# Reading an antibody interface on adenylyl-sulfate kinase

The surface covered by this antibody Fv spans helices and neighboring loops of adenylyl-sulfate kinase from an Acidobacteriota bacterium. It mixes nonpolar patches with charged side chains and exposed backbone.

Target sequence: MTGGNPHSAHHLGEAGAGNGPGWVFWITGLAGAGKTTIARSFFSIWVQRYPLSLLLDGEDLRRVVMPEAGFSLADRLECARRYGLLCKLLSEQGLNVVIATISMFEQCRRWNRTNLPHYFEVYLRAPIETLVERDQKGLYSGQSGATLVVGKDLPCEYPSNSDLTIDNDGVRTPEEIAEFLLQEALTGIRQTRGEQ

Starting antibody: VH: QVQLVQSGAEVKKPGSSVKVSCKASGGSINDYAPSWVRQAPGQGLEWMGGIFDWYGKPNYAQKFQGRVTITADESTSTAYMELSSLRSEDTAVYYCARRVRNLMLRYFWGQGTLVTVSS VL: DIVMTQSPDSLAVSLGERATINCKSSQSLSYGGGKNNNLAWYQQKPGQPPKLLIYWAKFRASGVPDRFSGSGSGTDFTLTISSLQAEDVAVYYCQQHFKPPYTFGQGTKVEIK

The predicted pose of the binder on its target:
Amino acid sequence: MTGGNPHSAHHLGEAGAGNGPGWVFWITGLAGAGKTTIARSFFSIWVQRYPLSLLLDGEDLRRVVMPEAGFSLADRLECARRYGLLCKLLSEQGLNVVIATISMFEQCRRWNRTNLPHYFEVYLRAPIETLVERDQKGLYSGQSGATLVVGKDLPCEYPSNSDLTIDNDGVRTPEEIAEFLLQEALTGIRQTRGEQ
Amino acid sequence: QVQLVQSGAEVKKPGSSVKVSCKASGGSINDYAPSWVRQAPGQGLEWMGGIFDWYGKPNYAQKFQGRVTITADESTSTAYMELSSLRSEDTAVYYCARRVRNLMLRYFWGQGTLVTVSS
Amino acid sequence: DIVMTQSPDSLAVSLGERATINCKSSQSLSYGGGKNNNLAWYQQKPGQPPKLLIYWAKFRASGVPDRFSGSGSGTDFTLTISSLQAEDVAVYYCQQHFKPPYTFGQGTKVEIK
């Protein structure tokens, strides 16, 4: 038997080391808020410490779990339901999950908080003015011809009680935000171990 | 610190109904997934029901199906359990348990509410 | 419904000695592999609500002394008190959180011999 070094996991409550359900880092926000970029940056540092981890993105996931889905409110809600269920299945088998998704429904966040064993919700916030200034695809201006844009054409339910809210207004780099997120996540995990 | 405070003890006649409330106080509660558990005198814990479904529909133990209604009011941070058609066997301490939003814990328990069903 | 069965119903143990409580479920409490089992252990003292001791079969809740440990997988689970203290006199319950209804075992009363 080769004995690896499972105890080098930096004093965390063994998240992702096969000793308990995995953590789900649910990174939500409007299109253009930087979810995919921040999720990738965070994952790149997280996975070095906790290799039993997956990175998921709602755009990729919808092609797999609901390929016929459009962008209506009903289709987006069903996608969000399936993303939560998938995260549950993975987490209960000990995998950590970083997921970037719009999925801005209180119903979804409530279900996640109730049903996911270990859940860390991140709201990436950008003012609508900032999103319009960043609008490379013309989504918010209407120049692309796109319809059913959440926060413009469709209502959304902004998070009011996420574990972490990050203003992504361009002041910090993605790497700086990812390191901040890591520090907050580690603090929250330690609190789960002994802060009750 | 968050506390779950339940309504006071009640004495009820057979055939009537009881509605027990469970309010979060002393902080913010971010999880509105109430569960209800009861314990008859000298007996074990018995899970009654809770709200976990995507669509907010309660799940009830089969024994209580048709007699129990569990609801929650997010605006007042209060959960309710109503048990109808009471019998003497329903004499018990009724506990609410609610998940606190977190990185931390499954259930936070109320102090219990004694419901006595007697003629 | 998943039936949870504890043994023994009561247990008398001398101070400082080991107490062992078993819990069996009528079906597996994990998805494949058997490593992560959604089972909780509670301690209940007279006149008090239950207190969570162990979650996911083997993880101690915040503030729970090291003498409490959980083990087991699949359908067979154990709560161990390595060195019984006077304050550990209580009734202990297992509960499955795998699927609703989230059923309890019947309880095990632990007493000082």

Every structure here, and every gain, loss or tie, is a computed estimate rather than a measurement. Numbering is sequential along each chain. Antibody residues are marked heavy or light, and the others belong to the target. Each step makes swaps in the current lead, the best design so far, and is compared with it.

## Step 1: heavy N30Y and F52I

What happens when CDR-H1 gains a ring and CDR-H2 loses one?

Result: The calculation strongly disfavors the pair. Heavy Asn30 hydrogen-bonds to Arg113 and Asn161, while heavy Phe52 rests against Thr114. The variant cannot be placed reliably, and either swap could be responsible.

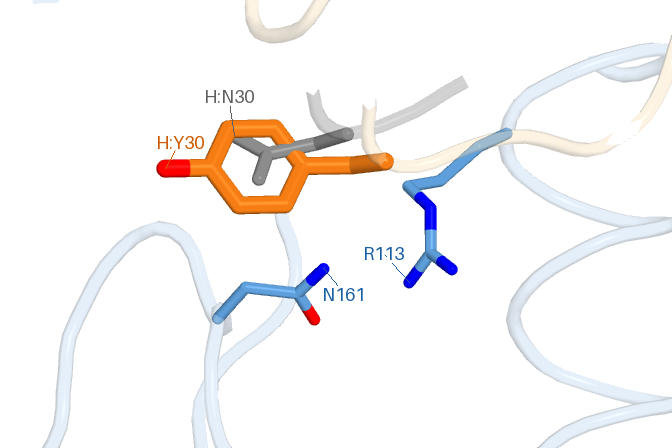
Heavy N30Y is shown with the old side chain gray, the new one orange, and target Arg113 and Asn161 blue. Here and below, any dashes link polar atoms that lie close in one sampled model; the text counts only contacts that most of the models share.

## Step 2: heavy D31I and L105F

How does more nonpolar surface in CDR-H1 and CDR-H3 fare?

Result: The calculation is about indifferent, so the current lead stays. Both original residues only graze the target. Heavy Phe105 now meets Pro21, Pro117 and His118, but heavy Ile31 finds no steady partner. Heavy Tyr32 gains a contact while heavy Asn30 and Ala33 each lose one, so the changes may cancel.

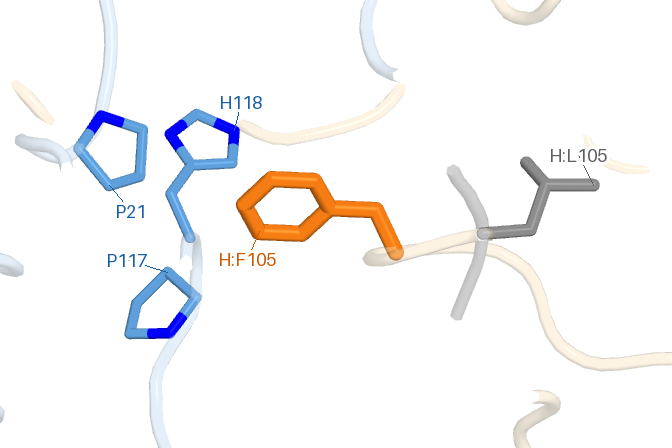
Heavy L105F appears with Pro21, Pro117 and His118, the old binder laid onto the new pose.

## Step 3: heavy N102R and light Y31Q

What comes of arginine in CDR-H3 and glutamine in CDR-L1?

Result: These swaps are heavily disfavored, leaving no trustworthy complex. Heavy Asn102 has no stable contact beforehand, whereas light Tyr31 lies against helical Leu89, Glu92 and Gln93. Losing that flat ring is a plausible cause, though it is not tested alone.

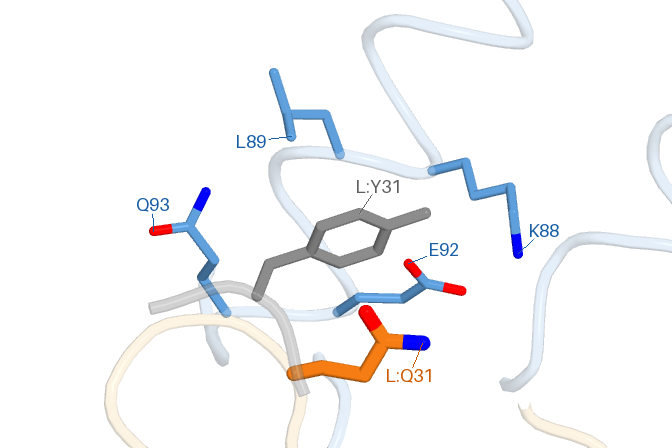
Light Y31Q is drawn with Leu89, Glu92 and Gln93.

## Step 4: heavy R99K and R101K

Does it matter which residue supplies positive charge in CDR-H3?

Result: The calculation favors the lysines, and both enter the current lead. Heavy Lys99 keeps arginine's hydrogen bonds to the backbone of Arg113 and Thr114. Heavy Lys101 loses contacts with Asn161, Ser162 and Asp163, although later models of this design recover the Asp163 salt bridge. The contacts do not explain the gain.

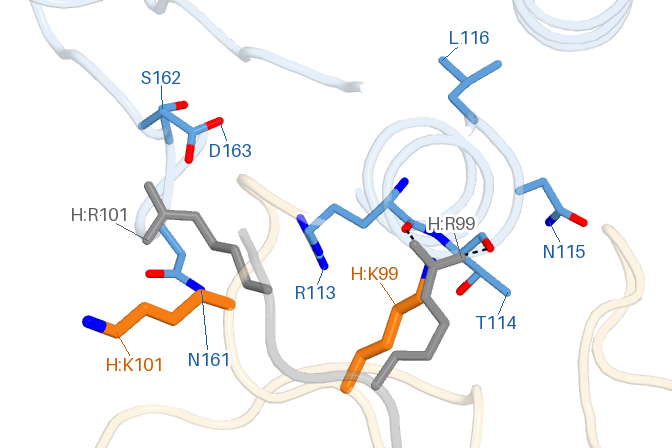
Heavy R99K and R101K appear with Arg113, Thr114, Asn161, Ser162 and Asp163.

## Step 5: light F59V and S62Y

What if an aromatic ring moves along CDR-L2?

Result: The pair is neither favored nor disfavored, and is not kept. Light Val59 gives up most of phenylalanine's packing against Ala15, Asn19 and Gly20. Light Tyr62 trades Glu195 and Gln196 for Thr192 and Gly194, and light Tyr55 gains a hydrogen bond to His118, perhaps compensating.

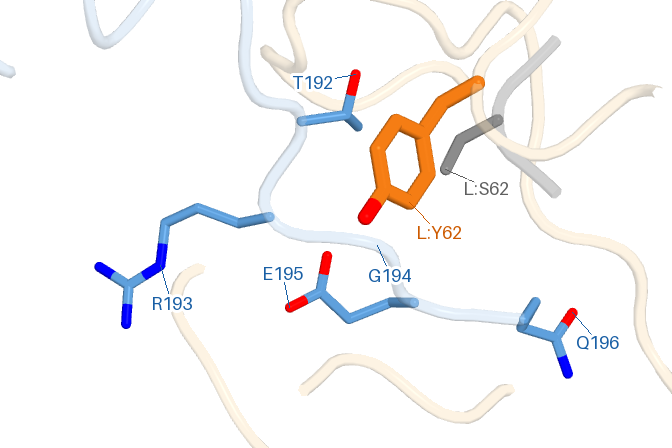
Light S62Y is shown with the stretch from Thr192 to Gln196.

## Step 6: heavy Y107L

How does leucine compare with tyrosine at the end of CDR-H3?

Result: Leucine is favored by the calculation and carried forward. Neither residue holds a steady contact with the target. An effect on the loop's shape is possible, but the contacts offer no explanation.

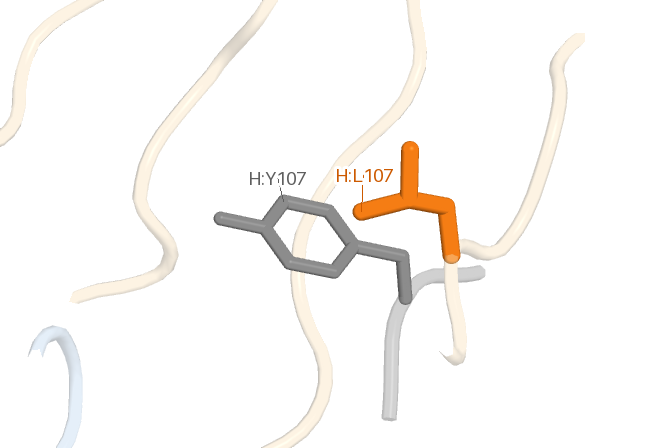
Heavy Y107L is shown with no target residue close enough to draw.

## Step 7: heavy R106I and light W56T

What do shorter, branched side chains do in CDR-H3 and CDR-L2?

Result: The calculation sharply disfavors them and finds no dependable placement. Heavy Arg106 only brushes Gln196, but light Trp56 covers Pro21, Glu92 and Pro117. Aromatic faces pack well against proline rings, and threonine may be too small to substitute.

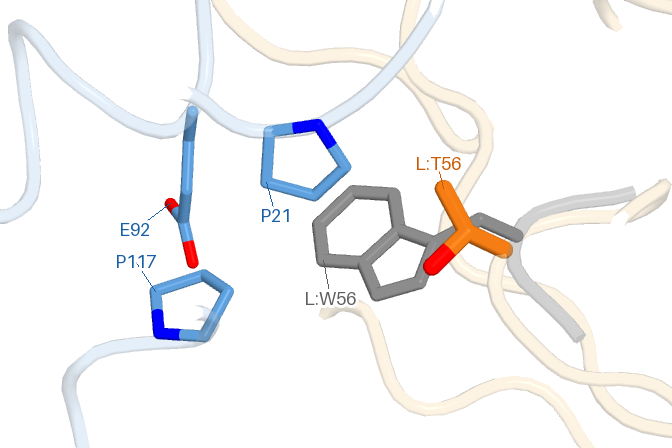
Light W56T appears with Pro21, Glu92 and Pro117.

## Step 8: heavy W54L and light W56V

What happens when tryptophans in CDR-H2 and CDR-L2 become aliphatic?

Result: The variant is disfavored by a wide margin. Heavy Trp54 nestles among Leu77, Ala80, Arg81, Gln107, Cys108 and Trp111, while light Trp56 covers the prolines. Nonpolar character alone may not suffice, but the new arrangement is uncertain and the two effects cannot be separated.

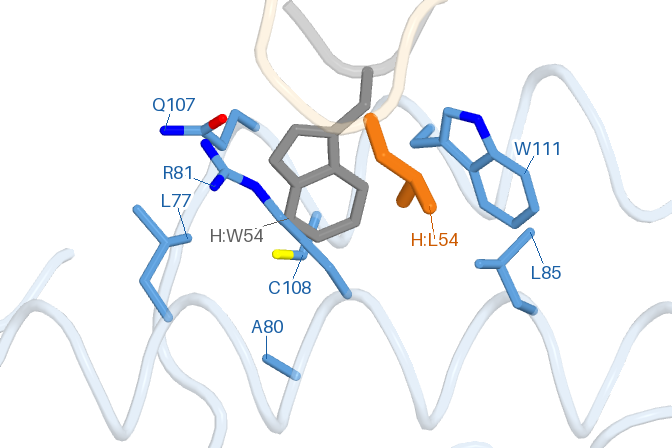
Heavy W54L is drawn with Leu77, Arg81, Gln107, Cys108 and Trp111.

## Step 9: heavy K101A and light N36D

How does the design respond when CDR-H3 loses a positive charge and CDR-L1 gains a negative one?

Result: It is strongly disfavored, with no convincing docking. Alanine cannot form heavy Lys101's salt bridge to Asp163. Light Asn36 hydrogen-bonds to the Glu92 backbone, and aspartate would bring a like charge near that glutamate while lacking a side-chain donor. Either change could hurt.

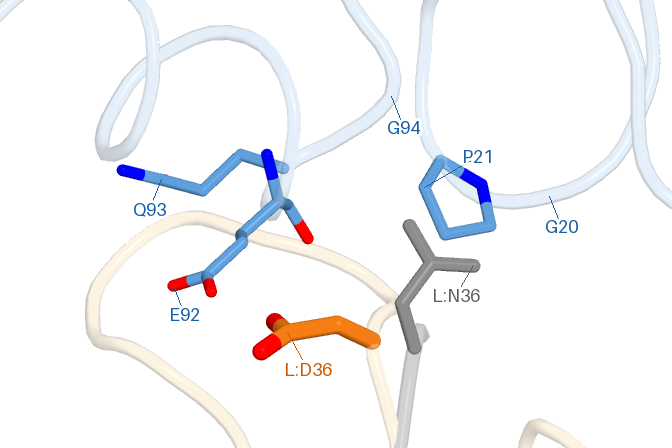
Light N36D, laid onto the earlier design's pose, appears with Gly20, Pro21 and Glu92.

## Step 10: heavy F52S

What does a small polar residue do at this CDR-H2 position?

Result: This single swap is greatly disfavored by the calculation. The residue's backbone hydrogen bond shifts from Asn115 to Trp111, heavy Tyr55 gains a bond to Arg81, and light Asn36 loses its bond to Glu92. Such scattered changes suggest that the ring helps position the loops.

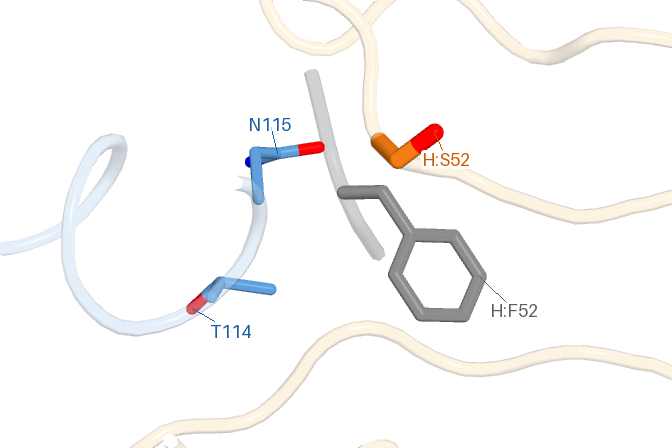
Heavy F52S is shown with Thr114 and Asn115.

## Step 11: heavy F52L and N102G

What about leucine there, together with glycine in CDR-H3?

Result: The calculation heavily disfavors the combination and cannot settle on a complex. In the current lead, heavy Asn102 touches Trp23 and hydrogen-bonds to the Tyr119 backbone. Glycine removes that side chain and may loosen the loop, while leucine may poorly replace the ring.

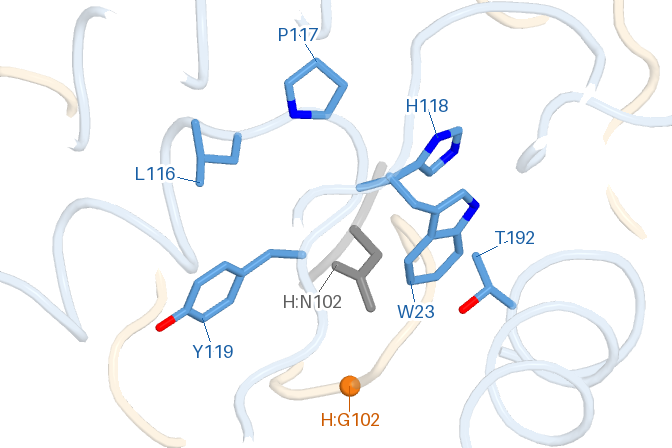
Heavy N102G, overlaid on the earlier design's pose, appears with Trp23 and Tyr119.

## Step 12: heavy D53Y and Y55L

How much do the CDR-H2 neighbors of heavy Trp54 matter?

Result: Replacing them this way is strongly disfavored. Heavy Asp53 only skims Trp111, as heavy Tyr55 does Arg81 and Gln107. These slight contacts do not explain why the variant lacks a reliable fit, though the loop's shape may change.

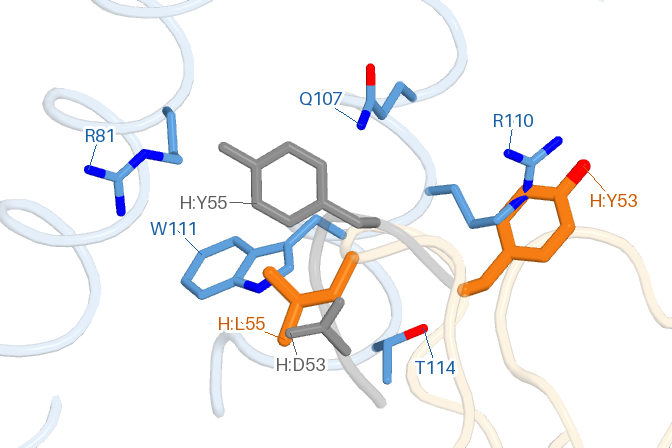
Heavy D53Y and Y55L, laid onto the earlier design's pose, appear with Arg81, Gln107 and Trp111.

## Step 13: heavy L103F and R106Y

What do two new rings bring to CDR-H3?

Result: The calculation disfavors them. Heavy Phe103, like leucine, only grazes the target, and heavy Tyr106 loses arginine's faint contact with Gln196. Heavy Met104 gains packing against Pro117, but the rings seem to add bulk without finding partners.

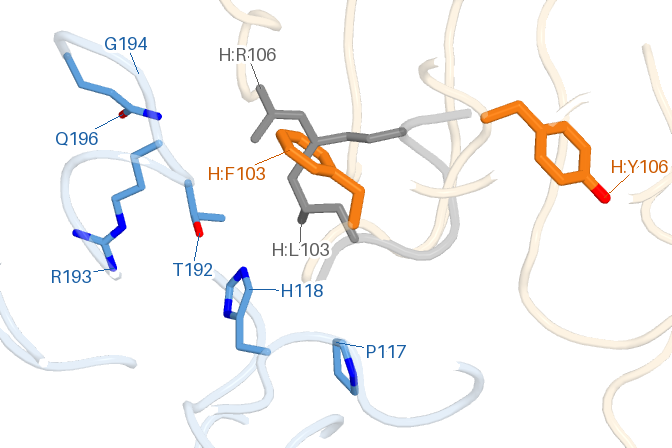
Heavy L103F and R106Y are drawn with Pro117, Thr192 and Gln196.

## Step 14: heavy Y55L and R106N

How does leucine in CDR-H2 combine with asparagine in CDR-H3?

Result: The pair is sharply disfavored, and its placement is unresolved. Both original residues make only marginal contacts, which leaves the drop unexplained. Every variant altering either position fares worse, though always with a second swap.

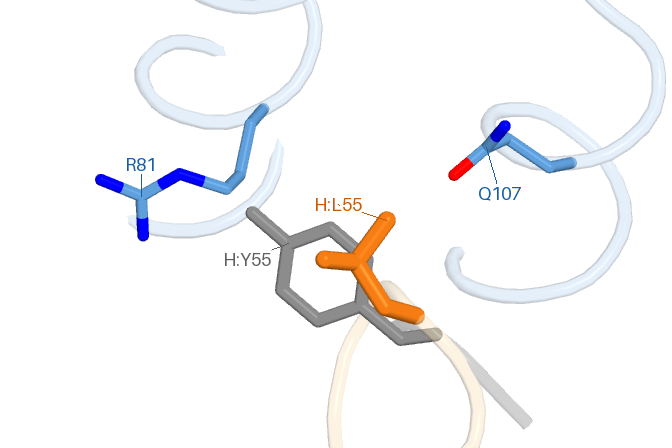
Heavy Y55L appears with Arg81 and Gln107.

## Step 15: heavy W54F and light K58R

What follows from a smaller aromatic in CDR-H2 and arginine in CDR-L2?

Result: Favored by the calculation, this variant becomes the current lead. Heavy Phe54 keeps all of tryptophan's partners except Ala80. Light Arg58 hydrogen-bonds to Asn19, which lysine hardly reaches. Elsewhere, bonds to Trp111 and Gln196 appear, while light Trp56 leaves Pro117. Retained packing plus new bonds may explain the gain, but neither swap earns the credit alone.

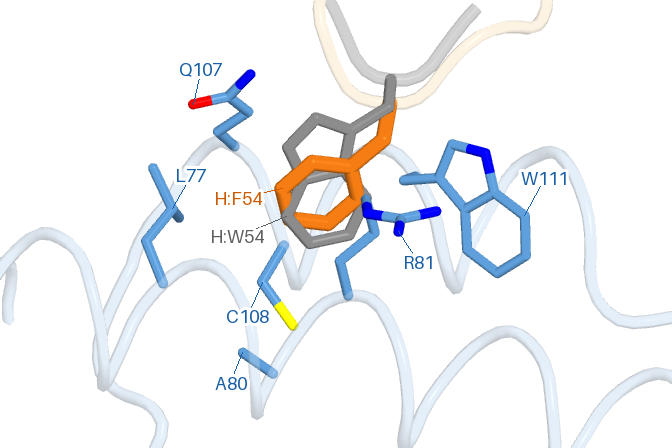
Heavy W54F is shown with Leu77, Ala80, Arg81, Gln107, Cys108 and Trp111.

## Step 16: heavy L105P and light N36S

How do proline in CDR-H3 and serine in CDR-L1 fare?

Result: The calculation disfavors them greatly. Heavy Pro105 loses most of leucine's packing against Asn115 and Pro117. Light Ser36 keeps the Glu92 backbone bond but leaves Gly20 and Pro21. Heavy Lys101 also loses its Asp163 salt bridge, suggesting a loop rearrangement that new contacts with Arg110 and Arg113 do not offset.

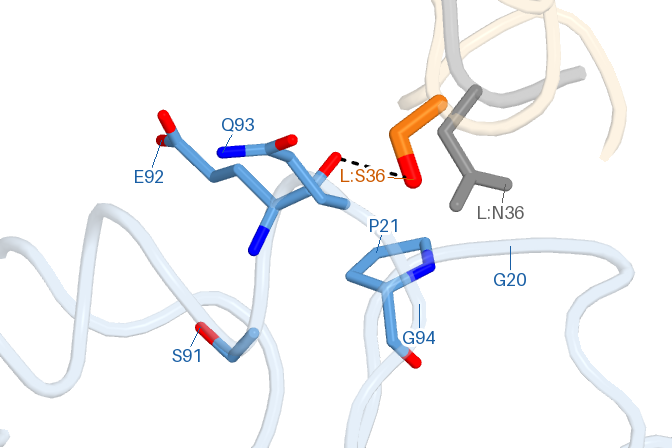
Light N36S is drawn with Gly20, Pro21 and Glu92.

## Step 17: light G32L and N38Y

What does extra bulk in CDR-L1 do?

Result: It is disfavored, and the current lead stands. Neither original residue steadily touches the target, nor does light Leu32. Light Tyr38 reaches Glu92, but light Asn36 loses Pro21, light Tyr55 loses Gln196, and heavy Met104 loses His118. These losses may outweigh the gains here and elsewhere.

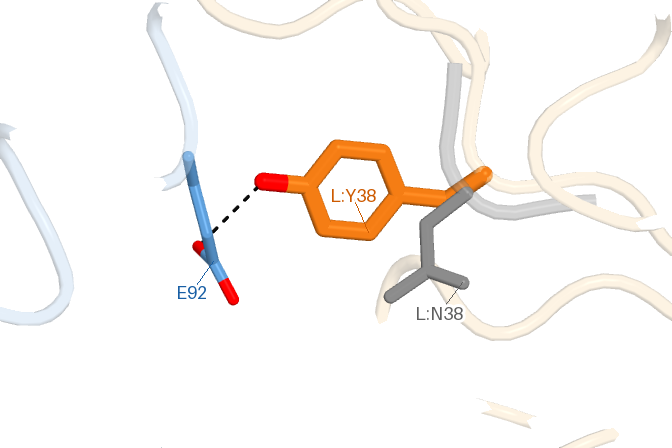
Light N38Y appears with Glu92.

## The resulting design

The overall best carries heavy W54F, R99K, R101K and Y107L with light K58R. The calculation strongly favors it over the start, and its predicted interface is moderately confident.

Final antibody: VH: QVQLVQSGAEVKKPGSSVKVSCKASGGSINDYAPSWVRQAPGQGLEWMGGIFDFYGKPNYAQKFQGRVTITADESTSTAYMELSSLRSEDTAVYYCARKVKNLMLRLFWGQGTLVTVSS VL: DIVMTQSPDSLAVSLGERATINCKSSQSLSYGGGKNNNLAWYQQKPGQPPKLLIYWARFRASGVPDRFSGSGSGTDFTLTISSLQAEDVAVYYCQQHFKPPYTFGQGTKVEIK

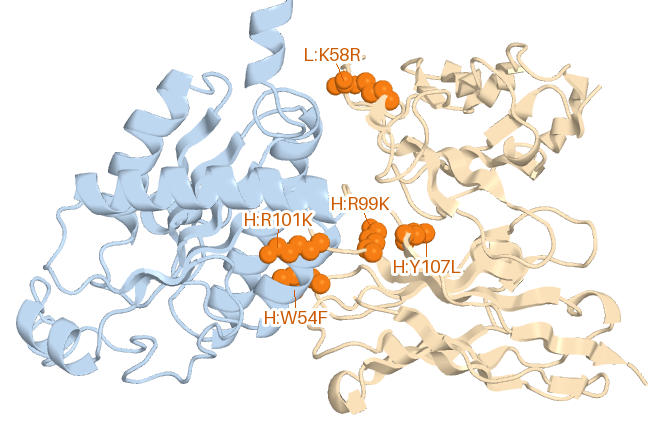
The whole final complex shows the target in pale blue, the binder in pale orange, and side chains changed from the start as orange spheres.

## What this target wants

The predictions favor an aromatic ring at heavy 54, against the helical patch around Leu77 and Trp111, with heavy Phe52 and Tyr55 nearby. Favored designs also keep light Tyr31 against Leu89 and light Trp56 against Pro21.

Around this packing, they use amides at light 36 and heavy 102 to bond to exposed target backbone, and light Arg58 to reach Asn19. Heavy Lys101 and Glu74 pair with the opposite charges of Asp163 and Arg110. In CDR-H3, the predictions prefer lysines at heavy 99 and 101, tested together, and leucine at heavy 107.

The clearest thing to avoid is serine at heavy 52. Paired swaps also caution against removing the rings above, placing an acid near Glu92, putting glycine or proline into CDR-H3, or assuming that a residue with little contact, such as heavy Arg106, is free to change.